Target, a putative transcriptional regulator from Clostridium (possibly one domain of it): MKPYEKLKQLRISRNITTYELSELTGIPQSTISKMENGKRKIEAESLQKLADALNISVNEFFDSSFKDSTSESFDEDIRRIERARNKMPLKDKEKMMKILEASFEDYFDDEED

Starting design, a 72-residue minibinder: SGIRARRILKRAGKRFPELRKLAERILRKGRIKRSDILEAIRAIRRVLRKAKDENKRFQLEVAIRLLRKALQ

In silico complex, binder last:
């Protein structure tokens, strides 16, 4: 997803207007509108100002976890695992975690003595 | 100079019932004074302190930031 598409989505999800975003960032409202429509490049400095105004990390503009309207699921494997886990009693949740830790121990690195 | 404050207060009163009477009282004035803006900021902070919803908290923080800009 391109940053300009994400900008509009994030602004709307925060329920603020382009006017309010303009006032918070100092970026002219017409410039924000052009950015959201892809008619103006969003420079790195502007991304930081927009992120600060929306109270998000600048990484949110590049977050791939957002579901595209043309794709059924982003990170579908994770969602399938979550749904299955939510159905499990505590005992089976613990069993799943032990299997994962044993099978992928390089990725579970919280163990220090 | 009060135009920004008037816009902010109108939107806050529409969004949050807790602020409606305060916003209506201040907006009824022909001229919004600095003391009115400071009173609004204080009231919004009280609502923010009790708010648990993340979107509500964000909106209240935006209102405070915009009102501070209107004081300058």
């Amino acid at each position: 997803m391109k940053p300009y598409e994400k900008l509009k989505q994030l602004r709307i999800s925060r329920n603020i207007t382009t006017y309010e975003l303009s006032e918070l960032t100092g970026i002219p409202q017409s410039t924000i509108s052009k950015m959201e429509n892809g008619k103006r490049k969003i420079e790195a400095e502007s991304l930081q100002k927009l992120a600060d105004a929306l109270n998000i990390s600048v990484n949110e503009f590049f977050d791939s976890s957002f579901k595209d309207s043309t794709s059924e699921s982003f990170d579908e494997d994770i969602r399938r695992i979550e749904r299955a886990r939510n159905k499990m009693p505590l005992k089976d949740k613990e069993k799943m975690m032990k299997i994962l830790e044993a099978s992928f121990e390089d990725y579970f690195d919280d163990e220090e003595d | 100079s009060g135009i920004r404050a008037r816009r902010i207060l109108k939107r806050a009163g529409k969004r949050f019932p807790e602020l409606r009477k305060l916003a209506e009282r201040i907006l009824r004035k022909g001229r919004i004074k600095r003391s009115d803006i400071l009173e609004a900021i204080r009231a919004i902070r009280r609502v923010l302190r009790k708010a648990k919803d993340e979107n509500k908290r964000f909106q209240l923080e935006v209102a405070i930031r915009l009102l501070r800009k209107a004081l300058q």

The site on the target comprises helical residues Ser13, Arg14, Tyr19, Glu20, Glu23, Leu24, Asp52, Ala53 and Leu54, and loop residues Asn15, Ile16, Thr17 and Asn55. The binder meets it with helices 1 and 4. All structures and binding effects here are computed, not measured. Each design makes one substitution in the parent sequence, the best binder up to that point.

## Ser35 to Glu

Binder Ser35, in helix 3, has no stable contact with the target. Does changing it to Glu weaken binding?

Prediction: No, binding is about the same. Glu35 also stays clear of the target, which probably explains why its charge matters little. The parent sequence is unchanged.

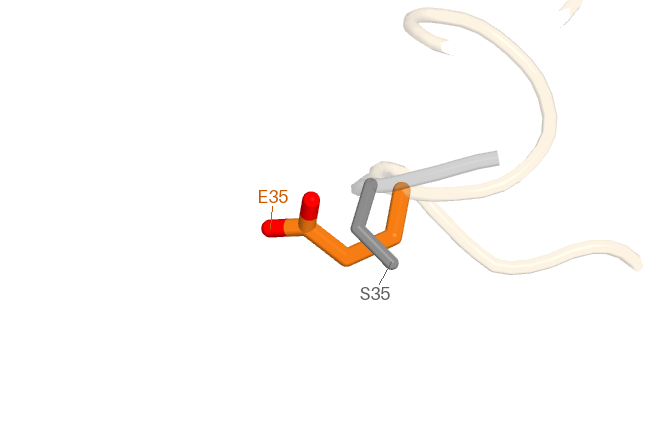
Ser35 to Glu, with the old side chain gray and the new one orange; target residues, blue elsewhere, are too distant to draw. Throughout, dashed lines are the polar contacts of just the one model drawn; the text follows the consensus of the predictions, so the two can differ.

## Arg11 to Lys

Binder Arg11, in helix 1, rests against target Glu20 and forms a salt bridge with it. Should a Lys variant bind worse than the parent sequence?

Prediction: No, about equally well. Lys11 preserves both interactions, although binder Arg15 loses its own bridge to Glu20. Either long, positive side chain seems to suit this carboxylate. Arg11 stays.

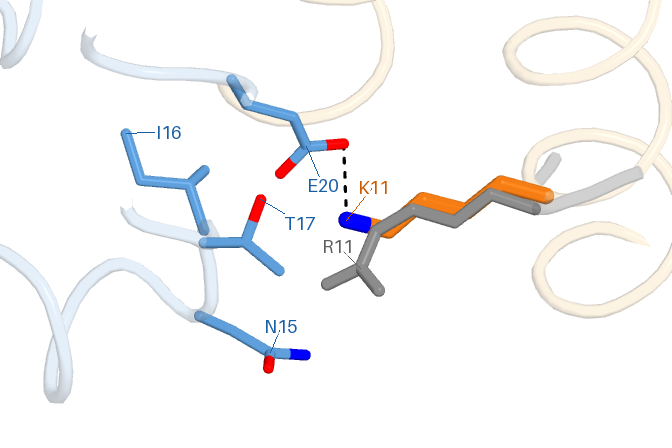
Arg11 to Lys, with target Asn15, Ile16, Thr17 and Glu20.

## Arg65 to Leu

Binder Arg65, in helix 4, lies against target Leu24 and hydrogen-bonds to the backbone of target Ala53. Is complex formation favoured or disfavoured by Leu here?

Prediction: Disfavoured, and no reliable bound arrangement emerges. Leucine is hydrophobic but lacks arginine's reach and polar tip, which may be what this spot needs. Arg65 is retained.

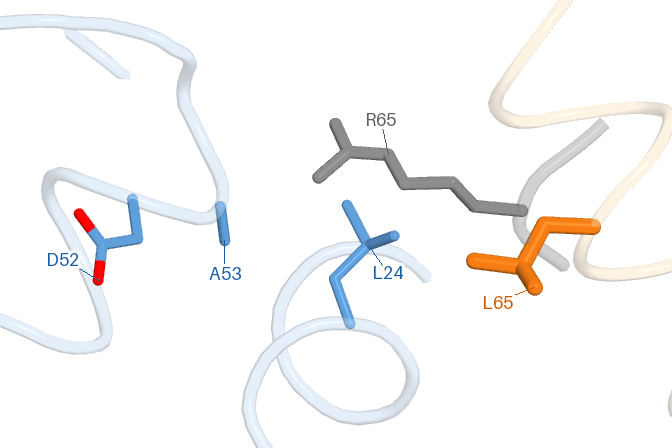
Arg65 to Leu, with target Leu24, Asp52 and Ala53.

## Leu66 to Tyr

Binder Leu66, in helix 4, nestles among target Glu20, Glu23 and Leu24. Is substitution with Tyr enhancing, neutral or detrimental for affinity?

Prediction: Strongly detrimental. The binder can no longer be placed with confidence, perhaps because the larger, rigid ring does not fit leucine's space. The substitution is dropped.

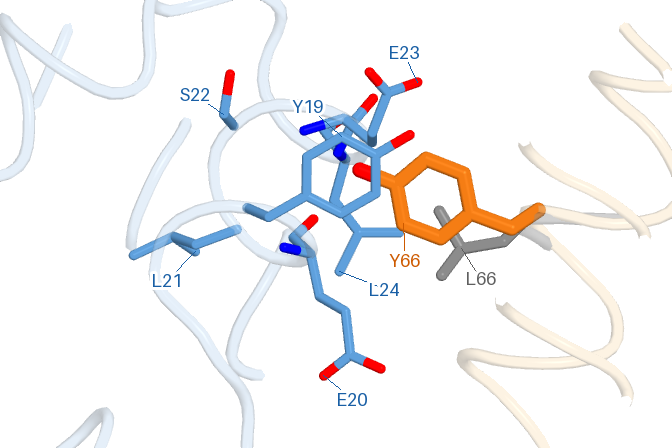
Leu66 to Tyr, with target residues Tyr19 through Leu24.

## Arg7 to Tyr

Binder Arg7, in helix 1, leans on target Tyr19. Does Arg7 to Tyr make a weaker binder?

Prediction: No, a stronger one. Tyr7 keeps the Tyr19 contact, also lies against target Glu20 and hydrogen-bonds to target Thr17. The ring probably offers a broader packing surface while its hydroxyl finds a polar partner. This design becomes the parent sequence.

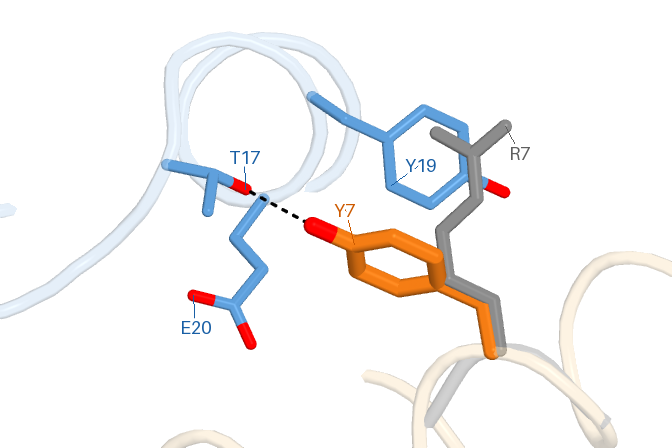
Arg7 to Tyr, with target Thr17, Tyr19 and Glu20.

## Phe58 to Tyr

Binder Phe58, in helix 4, packs against target Arg14, Ile16, Leu54 and Asn55. Should we expect poorer binding with Tyr in its place?

Prediction: No, much the same. Tyr58 trades the Ile16 contact for a hydrogen bond to the backbone of target Ala53, and binder Lys69 loses touch with target Glu23. Gains and losses may cancel. Phe58 stays.

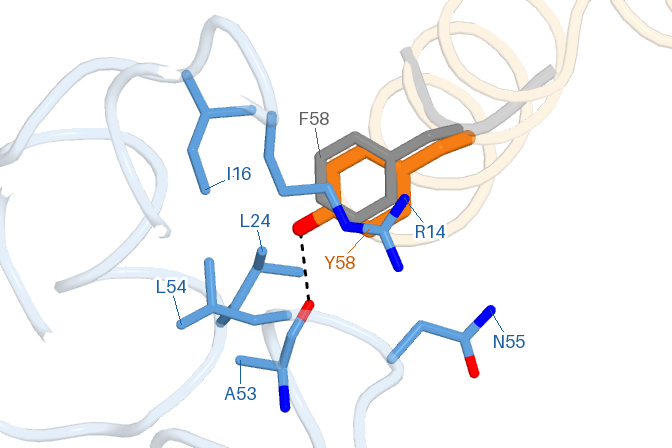
Phe58 to Tyr, with target Arg14, Ile16, Leu24, Ala53, Leu54 and Asn55.

## Phe58 to Met

Does Phe58 to Met, which removes the binder's ring from beside target Arg14, Ile16, Leu54 and Asn55, favour or disfavour the complex?

Prediction: It greatly disfavours it, leaving no dependable binding mode. Hydrophobicity alone seems insufficient, as a flexible chain may not cover this patch the way a flat ring does. The parent sequence stands.

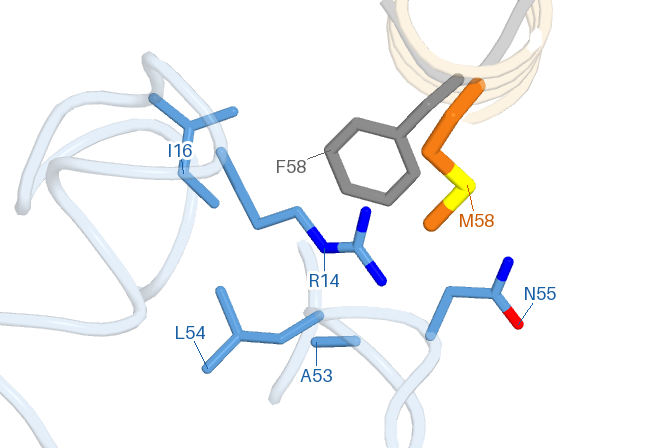
Phe58 to Met, with target Arg14, Ile16, Ala53, Leu54 and Asn55.

## Phe58 to His

Binder Phe58 still occupies the patch around target Ile16 and Leu54. Is His here enhancing, neutral or detrimental?

Prediction: Detrimental. The binder docks differently, with His58 hydrogen-bonded to the backbone of target Glu23. A smaller, more polar ring apparently cannot hold the original patch, and Phe58 is kept.

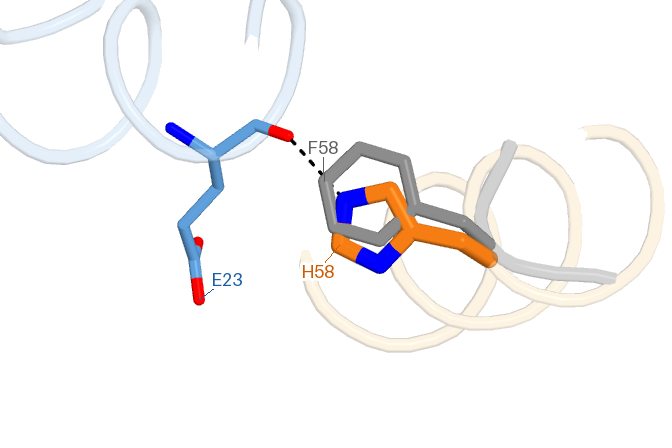
Phe58 to His, with target Glu23.

## Arg65 to Gly

In the current parent sequence, binder Arg65 rests on target Leu24. Does Arg65 to Gly weaken binding?

Prediction: Yes. Gly65 makes no lasting contact with the target. Lost packing is a likely cause, and glycine may also loosen helix 4. The substitution is not carried forward.

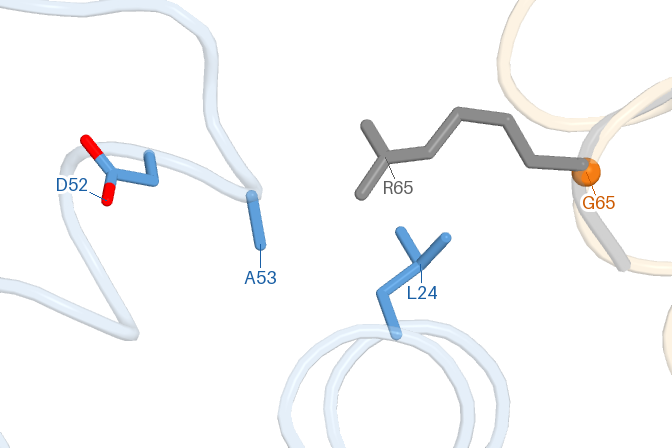
Arg65 to Gly, with target Leu24, Asp52 and Ala53.

## Arg65 to Leu alongside Tyr7

Should Arg65 to Leu, which alters the binder's contact with target Leu24, give worse binding now that the parent sequence carries Tyr7?

Prediction: Yes, far worse, with no trustworthy placement on the target. A branched hydrocarbon again seems a poor substitute for arginine, even beside a leucine. Arg65 remains.

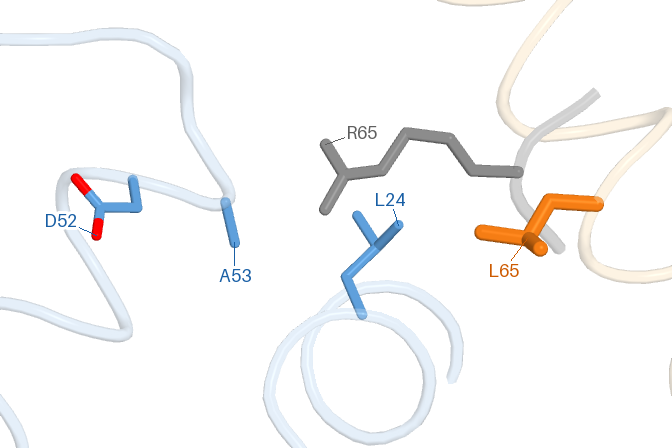
Arg65 to Leu, with target Leu24, Asp52 and Ala53.

## Asn55 to Glu

The binder's Asn55, in helix 4, only grazes target Arg14. Is complex formation favoured or disfavoured by changing it to Glu?

Prediction: Favoured. Glu55 packs against Arg14 and forms a salt bridge with it, while binder Arg4 stops packing against target Glu23. The added length and complementary charge plausibly help in this sequence context. Glu55 joins Tyr7 in the parent sequence.

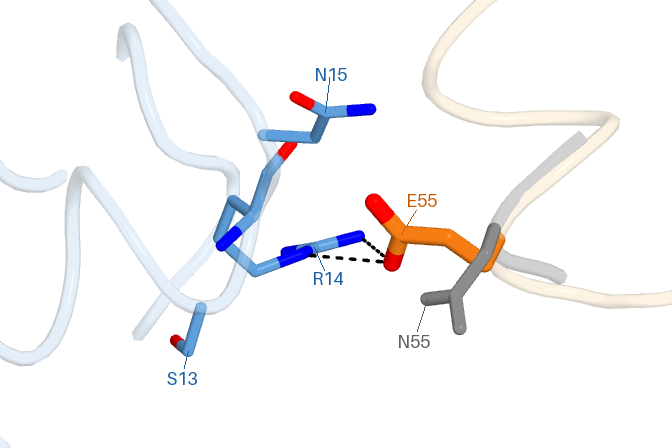
Binder Asn55 to Glu, with target Ser13, Arg14 and Asn15.

## Leu66 to Glu

Binder Leu66 touches target Glu20, Glu23 and Leu24. How does Leu66 to Glu rate for affinity: enhancing, neutral or detrimental?

Prediction: Severely detrimental, and no convincing complex forms. A carboxylate would probably be repelled by the two target glutamates while giving up nonpolar packing. Leu66 is kept.

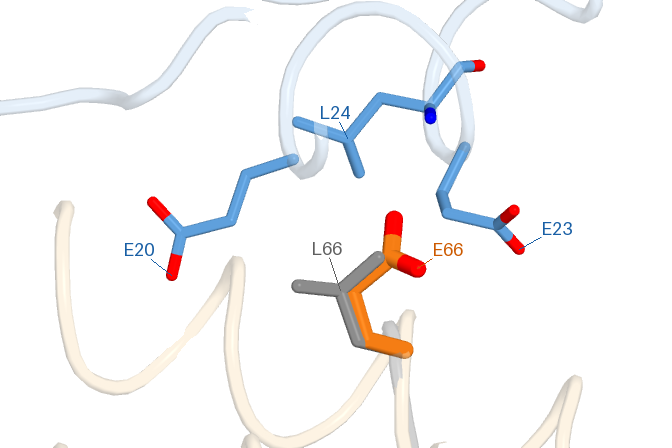
Leu66 to Glu, with target Glu20, Glu23 and Leu24.

## Arg11 to Tyr

Binder Arg11 packs against target Glu20 and pairs with its charge. Does Arg11 to Tyr make a weaker binder?

Prediction: Yes, much weaker, and the binder's position becomes uncertain. Since Lys is tolerated here, the missing positive charge is a likely cause, though the ring's bulk may contribute. Arg11 stays.

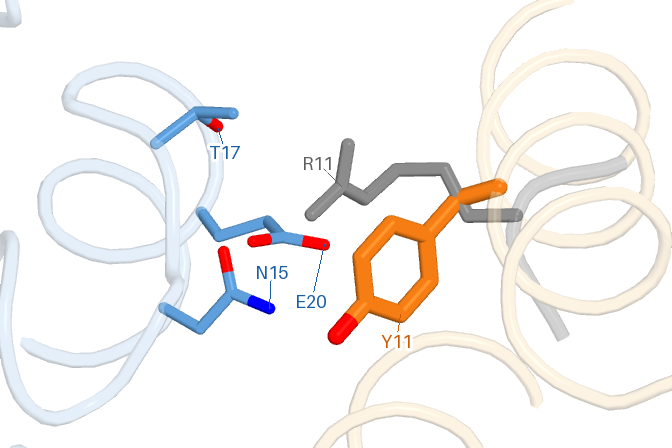
Arg11 to Tyr, with target Asn15, Thr17 and Glu20.

## Ile8 to Ala

Binder Ile8, in helix 1, makes no persistent target contact. Should the Ala variant bind worse than the parent sequence?

Prediction: No, it should bind better. Ala8 does not engage the target either, but binder Tyr7 switches its hydrogen bond from target Thr17 to Glu20. Binder Gln59 loses its bond to the backbone of target Asn15, and binder Leu66 its contact with Glu20. These changes do not clearly explain the gain; a smaller side chain may let helix 1 settle differently. Ala8 is carried forward.

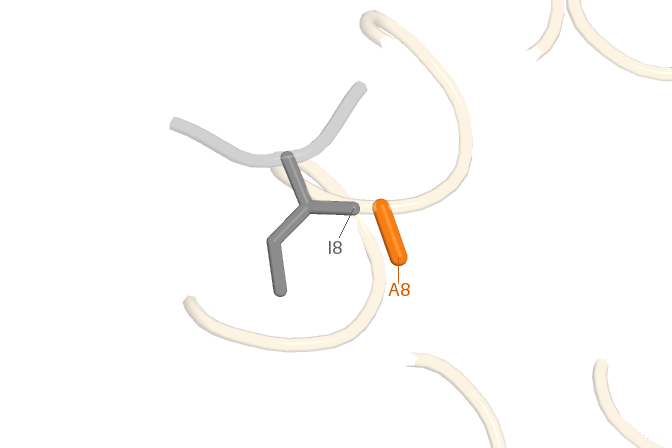
Ile8 to Ala, with no target residue near enough to draw.

## Glu55 to Asn

Binder Glu55 forms a salt bridge with target Arg14. Does returning it to Asn favour or disfavour the complex?

Prediction: Neither; formation is essentially unaffected. Asn only brushes Arg14, but binder Gln59 regains its hydrogen bond to the backbone of target Asn15, which may compensate. With Ala8 present, the salt bridge appears dispensable. The parent sequence keeps Glu55.

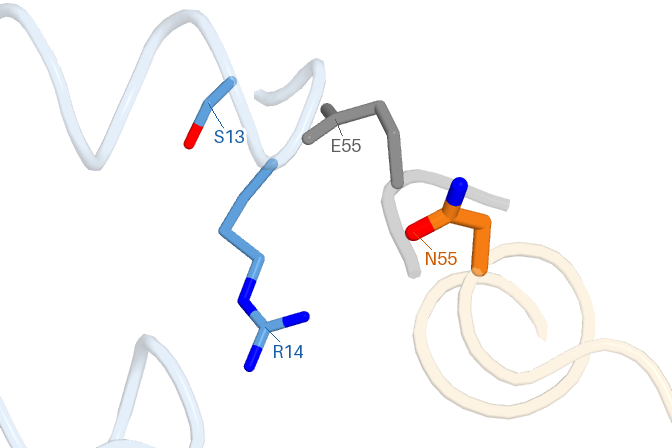
Glu55 to Asn, with target Ser13 and Arg14.

## Arg65 to Glu

Binder Arg65 now both rests on target Leu24 and hydrogen-bonds to its backbone. Is Arg65 to Glu enhancing, neutral or detrimental?

Prediction: Highly detrimental, with no well-defined bound structure. Glutamate cannot donate a hydrogen bond to a backbone carbonyl, and nearby target Asp52 may repel it. Arg65 is retained.

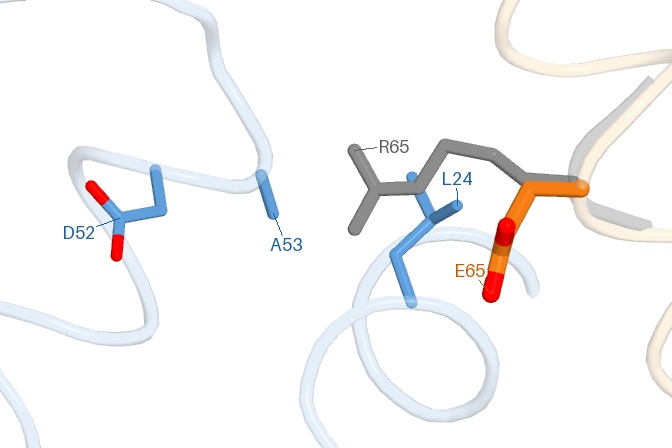
Arg65 to Glu, with target Leu24, Asp52 and Ala53.

## Lys14 to Arg

Binder Lys14, in helix 1, has no regular partner on the target. Does Lys14 to Arg weaken binding?

Prediction: No, binding is about the same. The arginine finds no partner either and preserves the charge, so the target probably senses little difference. The parent sequence is unchanged.

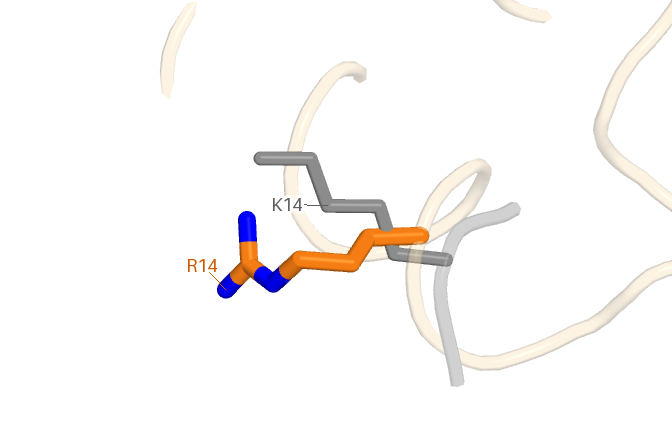
Binder Lys14 to Arg, with no target residue near enough to draw.

## Glu55 to Trp

Binder Glu55 pairs with the charge of target Arg14. Should a Trp variant bind worse than the parent sequence?

Prediction: Yes, far worse. Trp55 lies against Arg14 without a salt bridge, and the binder shifts on the target. Because neutral Asn is tolerated in this parent sequence, bulk is a likelier cause than lost charge. Glu55 stays.

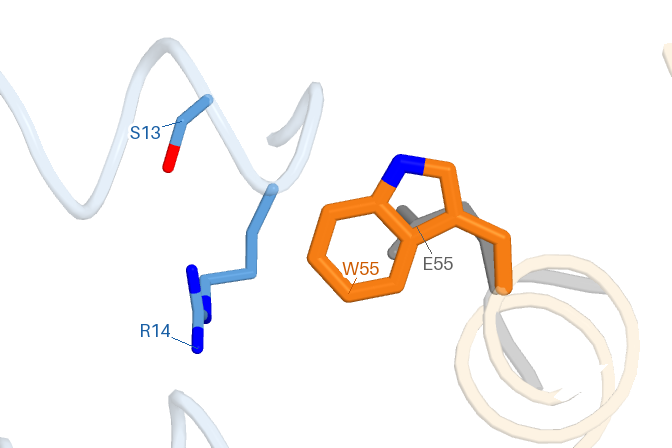
Glu55 to Trp, with target Ser13 and Arg14.

## What the target wants

The best design combines Arg7 to Tyr, Ile8 to Ala and Asn55 to Glu: SGIRARYALKRAGKRFPELRKLAERILRKGRIKRSDILEAIRAIRRVLRKAKDEEKRFQLEVAIRLLRKALQ

Its interface is modelled with confidence, and it is predicted to bind far better than the starting design.

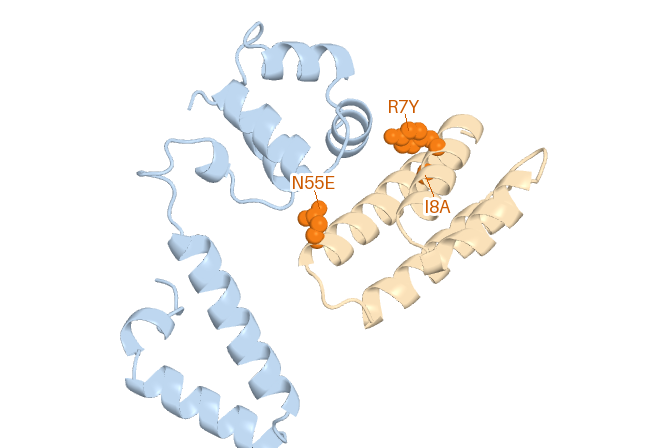
The final complex, with the target pale blue, the binder pale orange and side chains that differ from the start as orange spheres.

On binder helix 1, the predictions favour Tyr at position 7, against target Tyr19 and Glu20, and a positive side chain at 11, Arg or Lys, to pair with Glu20. Ala is preferred to Ile at 8, apparently for indirect reasons. Binder Arg4 bridges to target Glu23 and binder Arg15 bonds to the backbone of target Asn15, though neither is tested by substitution.

On helix 4, they favour Phe or Tyr at 58 for the patch around target Arg14 and Leu54, Arg at 65 beside target Leu24, and Leu at 66 beside target Glu23. Glu at 55 complements target Arg14, although Asn serves about as well once Ala8 is present. Binder Gln59 and Val62, also untested, contact the target's Arg14 backbone and Leu24 respectively.

The predictions argue against Tyr at binder position 11, Trp at 55, Met or His at 58, Leu, Gly or Glu at 65, and Tyr or Glu at 66.